The target is a DUF3471 domain-containing protein from Brevibacillus choshinensis.

Target sequence: MSVTGVYEHQCYGTITISYIDGQLSMRYNGLVFVLKPMADSRFLATLDESYTLQFPISFQTNHEGMIVSLSAPFEPGEGAKPLVFTRKEMNSLPKWSDGHDG

Starting nanobody, numbered sequentially along the chain: QVQLVESGGGLVQAGDSLTLSCAASGRTSSIKAMGWFRQHPGKEREFVASIRSSDGSTYYADSVKGRFTISRDDVKNMVYLQMNSLKPEDTAVYYCAAAAILLPYSRASSYLYWGQGTQVTVSS

Structure prediction before any mutation:
């Protein structure tokens, strides 16, 4: 299942996951992060320009194996749960396209 | 994209108060949090205080709780650090920092933009 799409949080805005020049990327708050797979099925987001800003993200699937959300560690404080951004249905991959699943 | 300029540092005596200011310019709407860090001679920068843009929540290092207060002026794009009951241990270069992404507030690596620093010296 492709992870590309638009993910929203009511208070923290919108994350867009797309390919930019063949590279899986995350756009958020006017910044573009390169996404690389991690050994534990998460992705490491890295700000290409500085290499100083990095954080892991993960995608969540429903019982049908479709990606429905992503989690990011955007909440400060110890013990805080990751913020969950919900995938917008209108930006989901069309079901006709190829059944492309990860 | 965001520039930060600190001011208000100086030489004071133990027990004095001092207010640091940080002026933000450029793409300030992208700022999600602002904070103050300080660097003692020969040491890494350490967290002092931060304020979240969305709701004004504030956070402090234990060493400054009750003595320092962070505040902001959204109209002027200013952040302030009021430092009361200053101690010689507070002597450091103080840096203003801004986060474009809300990551752990006490880590310097969470902040993308930094000022030049302003020296605070507290004599005995």
């Amino acid at each position: 299942m492709s992870v590309t799409g638009v993910y929203e949080h009511q208070c923290y805005g919108t994350i867009t996951i797309s390919y930019i020049d063949g590279q899986l990327s995350m756009r958020y708050n006017g910044l573009v992060f390169v996404l690389k797979p991690m050994a534990d099925s998460r992705f490491l987001a890295t700000l290409d320009e500085s290499y100083t800003l990095q954080f892991p993200i993960s995608f969540q699937t429903n019982h049908e194996g479709m990606i429905v959300s992503l989690s990011a560690p955007f909440e400060p404080g110890e013990g805080a749960k990751p913020l969950v951004f919900t995938r917008k249905e209108m930006n989901s991959l069309p079901k006709w396209s190829d059944g492309h699943d990860g | 994209q965001v520039q930060l300029v600190e001011s208000g540092g100086g030489l004071v005596q133990a027990g004095d108060s001092l207010t640091l200011s940080c002026a933000a310019s450029g793409r300030t709407s992208s700022i999600k949090a602002m904070g103050w860090f300080r660097q003692h001679p020969g040491k890494e920068r350490e967290f002092v205080a931060s304020i979240r843009s969305s709701d004004g929540s504030t956070y402090y290092a234990d060493s400054v709780k009750g003595r320092f207060t962070i505040s902001r002026d959204d109209v002027k794009n200013m952040v302030y650090l009021q430092m009361n009951s200053l101690k010689p241990e507070d002597t450091a270069v103080y840096y203003c920092a801004a986060a474009a992404i809300l990551l752990p507030y006490s880590r310097a690596s969470s902040y993308l933009y930094w000022g030049q620093g302003t020296q605070v010296t507290v004599s005995s």

All structures and binding outcomes here are computed predictions, not laboratory measurements.

## Proline at 100

How does the A100P variant rank against the starting nanobody, our first baseline? Far above it in predicted binding.

In the binder's CDR3 loop, A100 makes a backbone hydrogen bond to target N29. Proline keeps that bond and adds packing against target L31 and L53. Binder I101 also reaches L53, and binder S109 forms a backbone-to-backbone hydrogen bond with it. The ring plausibly supplies nonpolar surface while stiffening the loop in a useful shape. A100P joins the baseline.

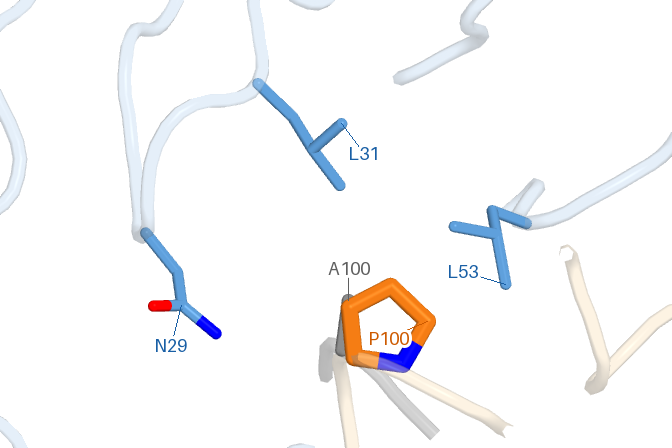
A100P, with the old side chain in gray, the new one in orange, and target N29, L31 and L53 in blue. These views use one predicted model apiece and draw its polar contacts as dashes; some don't hold up in repeat predictions, and the text doesn't count them.

## Serine at 103

Would L103S compromise the binder's hold? Yes, it is predicted to weaken it severely.

L103 in CDR3 rests against target L53 and F55. With serine, the model cannot place the binder reliably. A small polar side chain is probably a poor cover for this greasy patch.

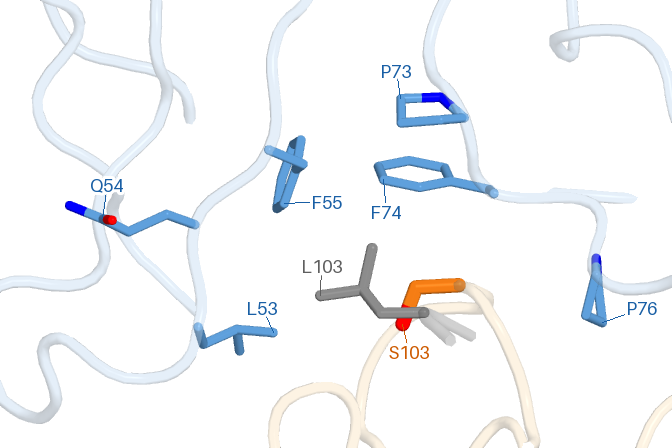
L103S, with target residues including L53, F55 and F74.

## Alanine at 106

True or false: S106A outperforms the baseline? False, the two roughly tie in predicted binding.

Neither serine nor alanine makes a lasting target contact from this CDR3 position, so the hydroxyl seems dispensable. The baseline keeps S106.

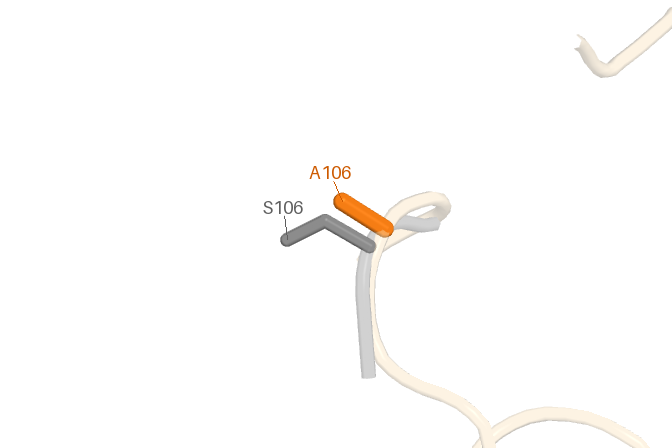
S106A, with no target residue close enough to be drawn.

## Proline at 52

Does R52P enhance binding? No, predicted binding is diminished.

R52 in CDR2 forms a salt bridge with target E75. Proline gives that up and lies against target P76, while binder Y105 gains a backbone hydrogen bond to P76 and packing with target P76 and G77. These additions apparently cannot replace the charge pair, and R52 stays.

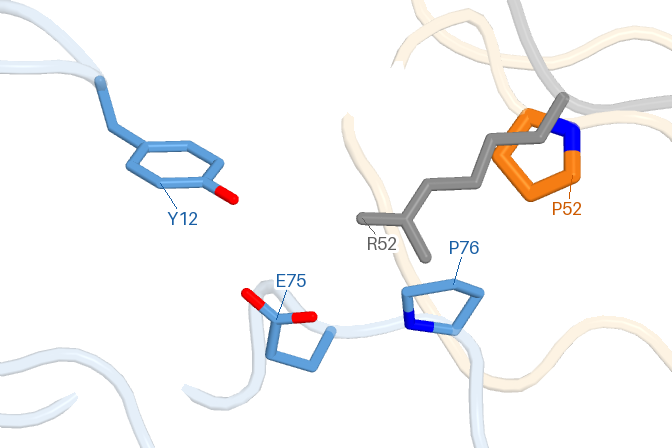
R52P beside target Y12, E75 and P76.

## Phenylalanine at 103

Where does L103F stand relative to the baseline? Far below it, according to the prediction.

Phenylalanine retains leucine's contacts with target L53 and F55 and adds F74. However, binder P100 and I101 lose their packing on L53, and binder S109 loses its hydrogen bond there. The larger ring may push the loop off L53, paying for a local gain with a wider loss.

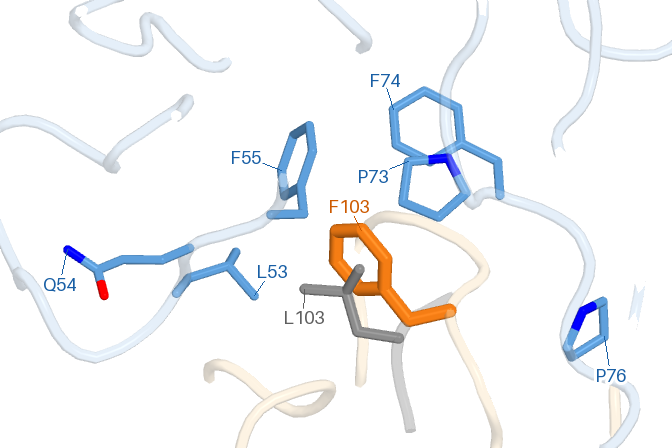
L103F among target residues including L53, F55 and F74.

## Tyrosine at 103

Is L103Y likely to loosen the binder's grip? Yes, the modelled grip is much weaker.

Where leucine sits against target L53 and F55, tyrosine brings a bulky ring tipped with a hydroxyl. No trustworthy bound arrangement emerges, so a mismatch in size and polarity is only an inference. Leucine remains.

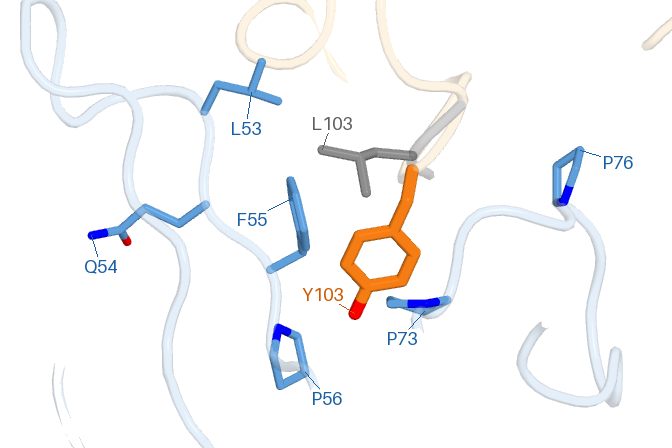
L103Y near target residues including L53, F55 and P73.

## Valine at 104

True or false: P104V binds better than the baseline? False, the prediction puts them about level.

Proline at this CDR3 position only grazes target P76, and valine does the same. The loop does not appear to need the ring's rigidity here. The mutation is not carried forward.

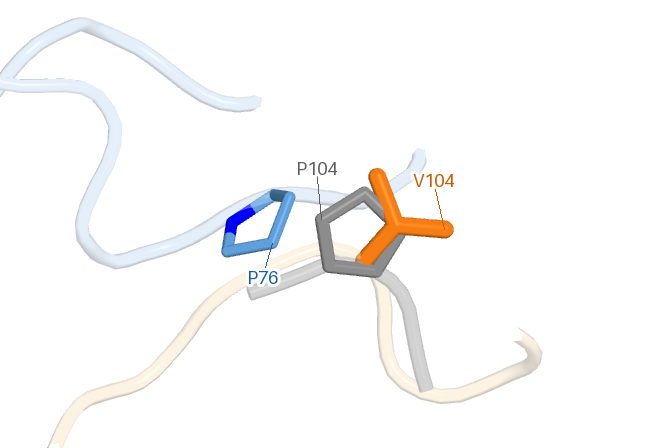
P104V next to target P76.

## Valine at 102

Is binding improved by L102V? No, it is predicted to fall.

L102 in CDR3 leans on target P76, whereas valine contacts F74, E75 and P76. Elsewhere, binder Y59 meets P76, binder L103 meets target P73, and binder Y105 makes a backbone hydrogen bond to P76. These gains do not explain the decline, a reminder that more contact need not mean a better fit.

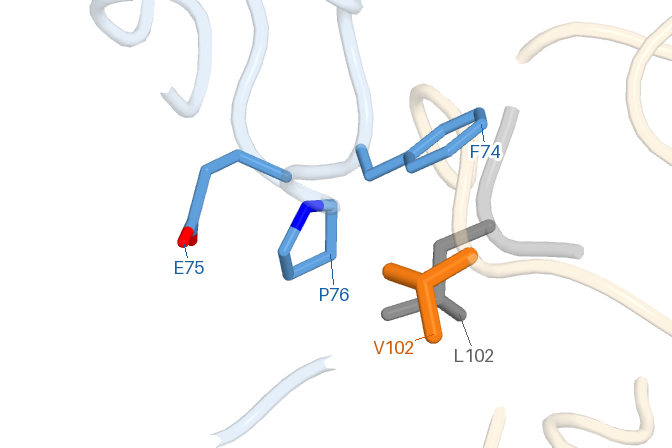
L102V with target F74, E75 and P76.

## Lysine at 102

How should L102K be ranked against the baseline? Far lower in expected binding.

Leucine's nonpolar contact with target P76 gives way to an uncertain placement of the whole binder. Target E75 is nearby, but a neighboring acid does not guarantee a salt bridge. A flexible, charged side chain may simply suit this spot poorly.

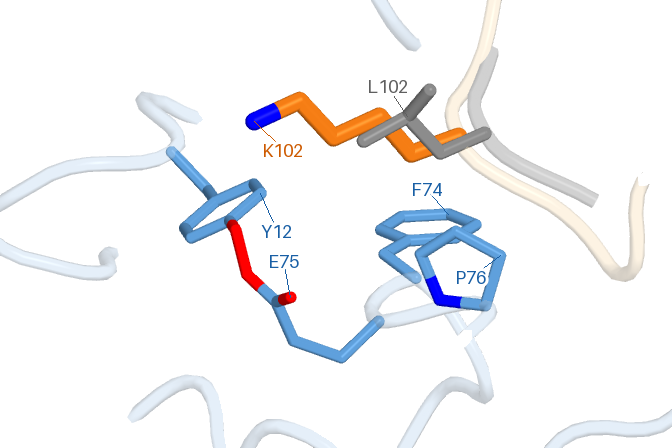
L102K alongside target Y12, F74, E75 and P76.

## Arginine at 102

Would L102R weaken the hold on the target? Yes, the model expects it to.

Arginine trades leucine's contact with target P76 for Y12 and F74, and binder Y105 picks up P76. Meanwhile, binder S30 and P100 lose their backbone hydrogen bonds to target N29, and the salt bridge from binder R52 to target E75 breaks. Accommodating the long cation seems to disturb these polar anchors. L102 stays.

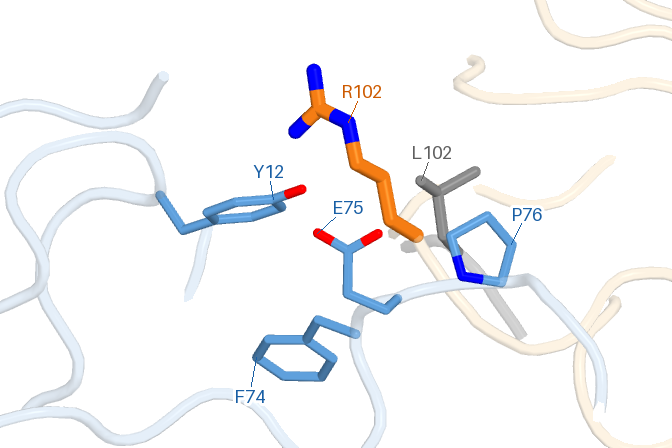
L102R with target Y12, F74, E75 and P76.

## Serine at 104

True or false: P104S beats the baseline? True, it is predicted to bind better.

Like proline, serine only brushes target P76, but its binder neighbor Y105 now settles against that residue. Since valine made little difference, removing proline is unlikely to be the whole explanation. Serine's small size or polarity may help the loop adjust. The baseline now carries A100P and P104S.

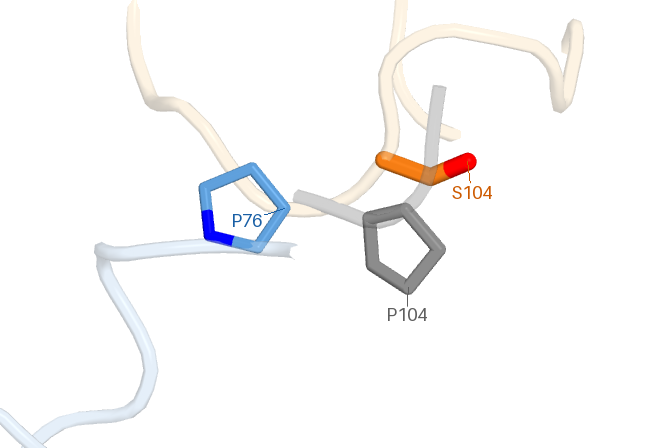
P104S beside target P76.

## Valine at 100

Does P100V strengthen binding? No, computed binding is weaker.

Valine preserves proline's backbone hydrogen bond to target N29 and its packing on L31, but misses L53. Binder L103, S109 and L112 lose their contacts with L53 too. This suggests that proline shapes the surrounding loop in a way a similarly sized nonpolar residue cannot.

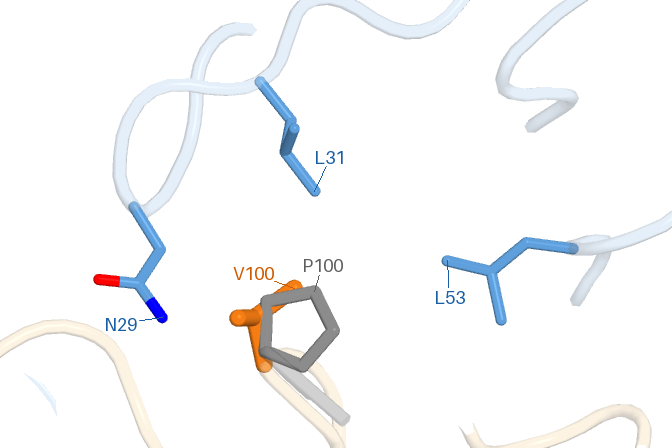
P100V with target N29, L31 and L53.

## Phenylalanine at 112

Where does L112F rank against the baseline? Far beneath it in modelled binding.

L112, late in CDR3, touches target L31, L47 and L53. Phenylalanine keeps L47 and L53 but loses L31, while binder P100, L103 and S109 all let go of L53. The patch is hydrophobic, yet a broad, flat ring probably has the wrong shape for it. Leucine is retained.

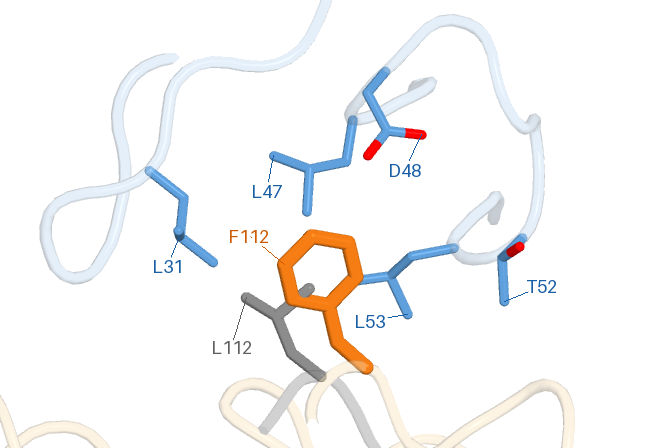
L112F among target residues including L31, L47 and L53.

## Glutamate at 32

Is K32E likely to compromise the interaction? Yes, and the predicted loss is large.

K32 in CDR1 makes only glancing contact with target N29. Glutamate reverses the charge and hydrogen bonds to target Y28 and N29, but binder P100, L103 and S109 lose their contacts with target L53. The new bonds may draw the binder into a position that suits CDR3 less well. K32 stays.

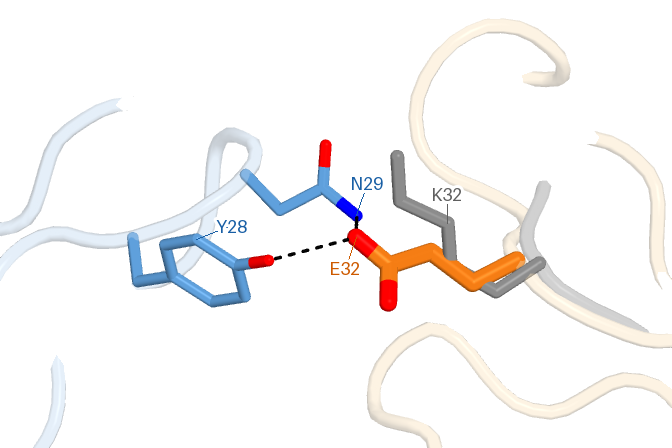
K32E beside target Y28 and N29.

## Glycine at 103

True or false: L103G outdoes the baseline? False, it is predicted to fall far short.

In the current baseline, L103 nestles against target L53, F55 and F74. Glycine removes the side chain, and the model finds no convincing way to seat the binder. Lost hydrophobic packing and a floppier loop are both plausible causes.

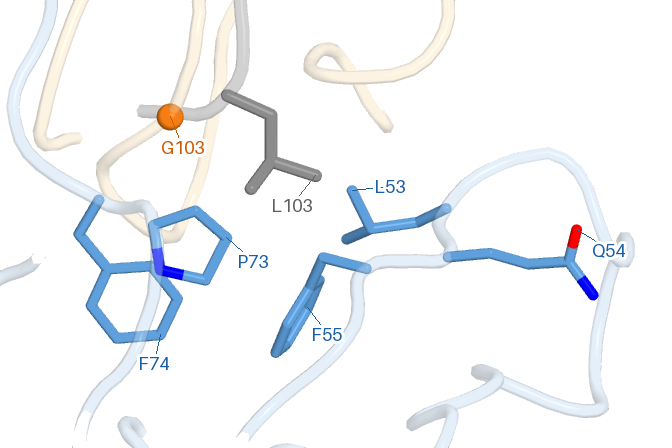
L103G with target residues including L53, F55 and F74.

## Isoleucine at 52

Is binding enhanced by R52I? No, the model has it declining.

In this baseline, R52 hydrogen bonds to target Y12 as well as pairing with E75. Isoleucine makes no persistent contact, and binder P100 and S109 lose their links to target L53. Together with R52P, this points to a need for arginine's reach and charge.

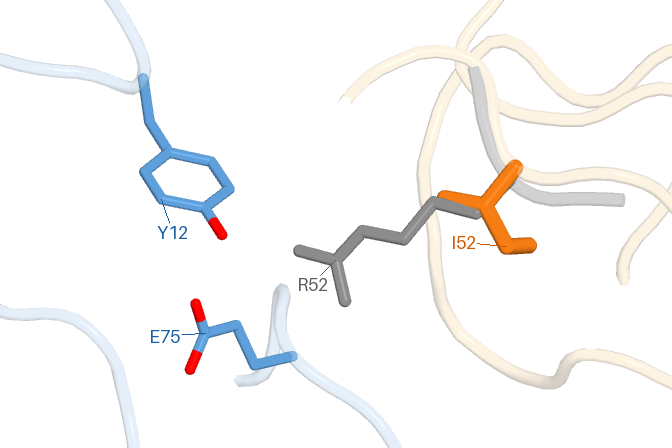
R52I near target Y12 and E75.

## Glycine at 102

How does L102G compare with the baseline? It ranks lower in predicted binding.

Leucine packs against target P76, whereas glycine merely skims P73, F74, E75 and P76. Binder R52 also loses its hydrogen bond to target Y12. With smaller and charged replacements all faring worse, leucine's length and nonpolar character both seem useful.

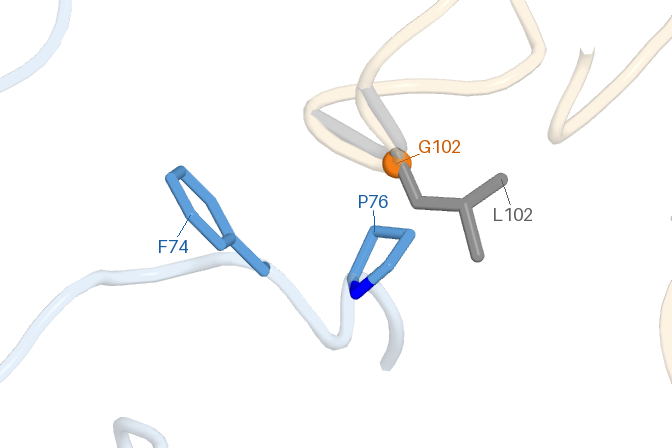
L102G beside target F74 and P76.

## Leucine at 100

Would P100L loosen the binder's hold? Yes, a weaker hold is expected.

Leucine keeps the backbone hydrogen bond to target N29 and the contact with L31. It loses proline's packing on target L53, and binder S109's hydrogen bond to L53 goes too. Extra hydrophobic bulk appears to be no substitute for proline's geometry, and P100 remains.

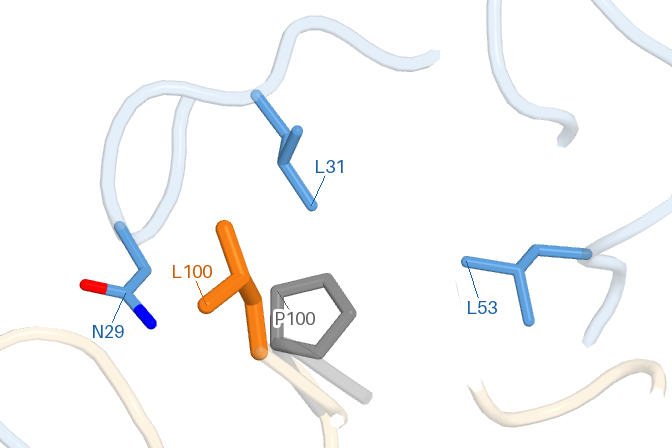
P100L with target N29, L31 and L53.

## Phenylalanine at 105

True or false: Y105F outperforms the baseline? False, predicted binding is essentially unchanged.

Both rings lie against target P76 from this CDR3 position, which suggests that tyrosine's hydroxyl contributes little. The baseline keeps Y105.

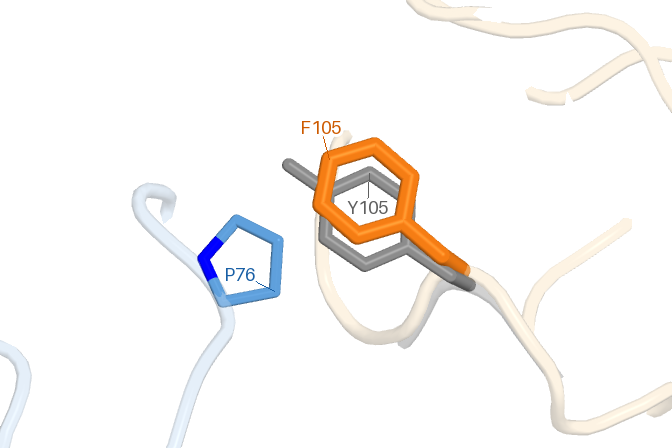
Y105F next to target P76.

## What this target wants

The best design carries A100P and P104S and is predicted to bind far better than the starting nanobody, with a confidently modelled interface.

Final sequence: QVQLVESGGGLVQAGDSLTLSCAASGRTSSIKAMGWFRQHPGKEREFVASIRSSDGSTYYADSVKGRFTISRDDVKNMVYLQMNSLKPEDTAVYYCAAAPILLSYSRASSYLYWGQGTQVTVSS

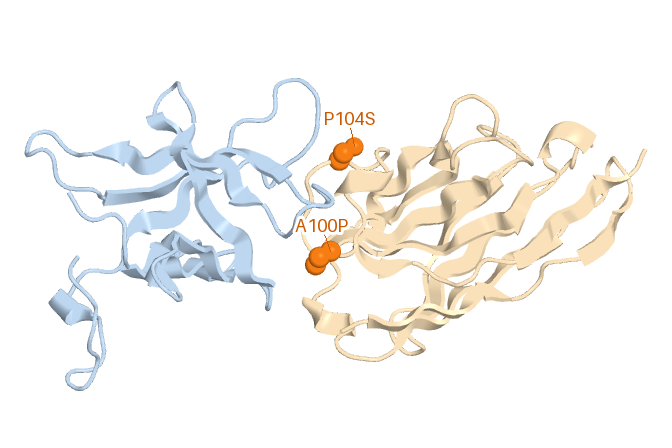
The whole final complex, with the target in pale blue, the binder in pale orange, and side chains that differ from the start as orange spheres.

The predictions favor a closely fitted, hydrophobic CDR3. They prefer proline at binder position 100, against target L31 and L53, and leucine at three others: 102 against target P76, 103 against L53, F55 and F74, and 112 against L31, L47 and L53. Binder I101 contacts the target's aromatic Y28, F33, F55 and F74, though no variant tests it. Serine is preferred at binder position 104, either tyrosine or phenylalanine serves at 105, and 106 tolerates alanine.

Polar contacts surround this core. Arginine is favored at binder position 52, where it engages target E75 and Y12. Binder R27, S30 and P100 hydrogen bond to target N29, and the backbone of binder S109 pairs with that of target L53. Every variant seen to lose that last bond has weaker predicted binding.

The predictions argue against aromatic rings at binder positions 103 and 112, shrinking 102 or 103, positive charge at 102, glutamate at 32, and nonpolar replacements for R52. Above all, they favor keeping CDR3 seated around target L53 over adding new contacts at its expense.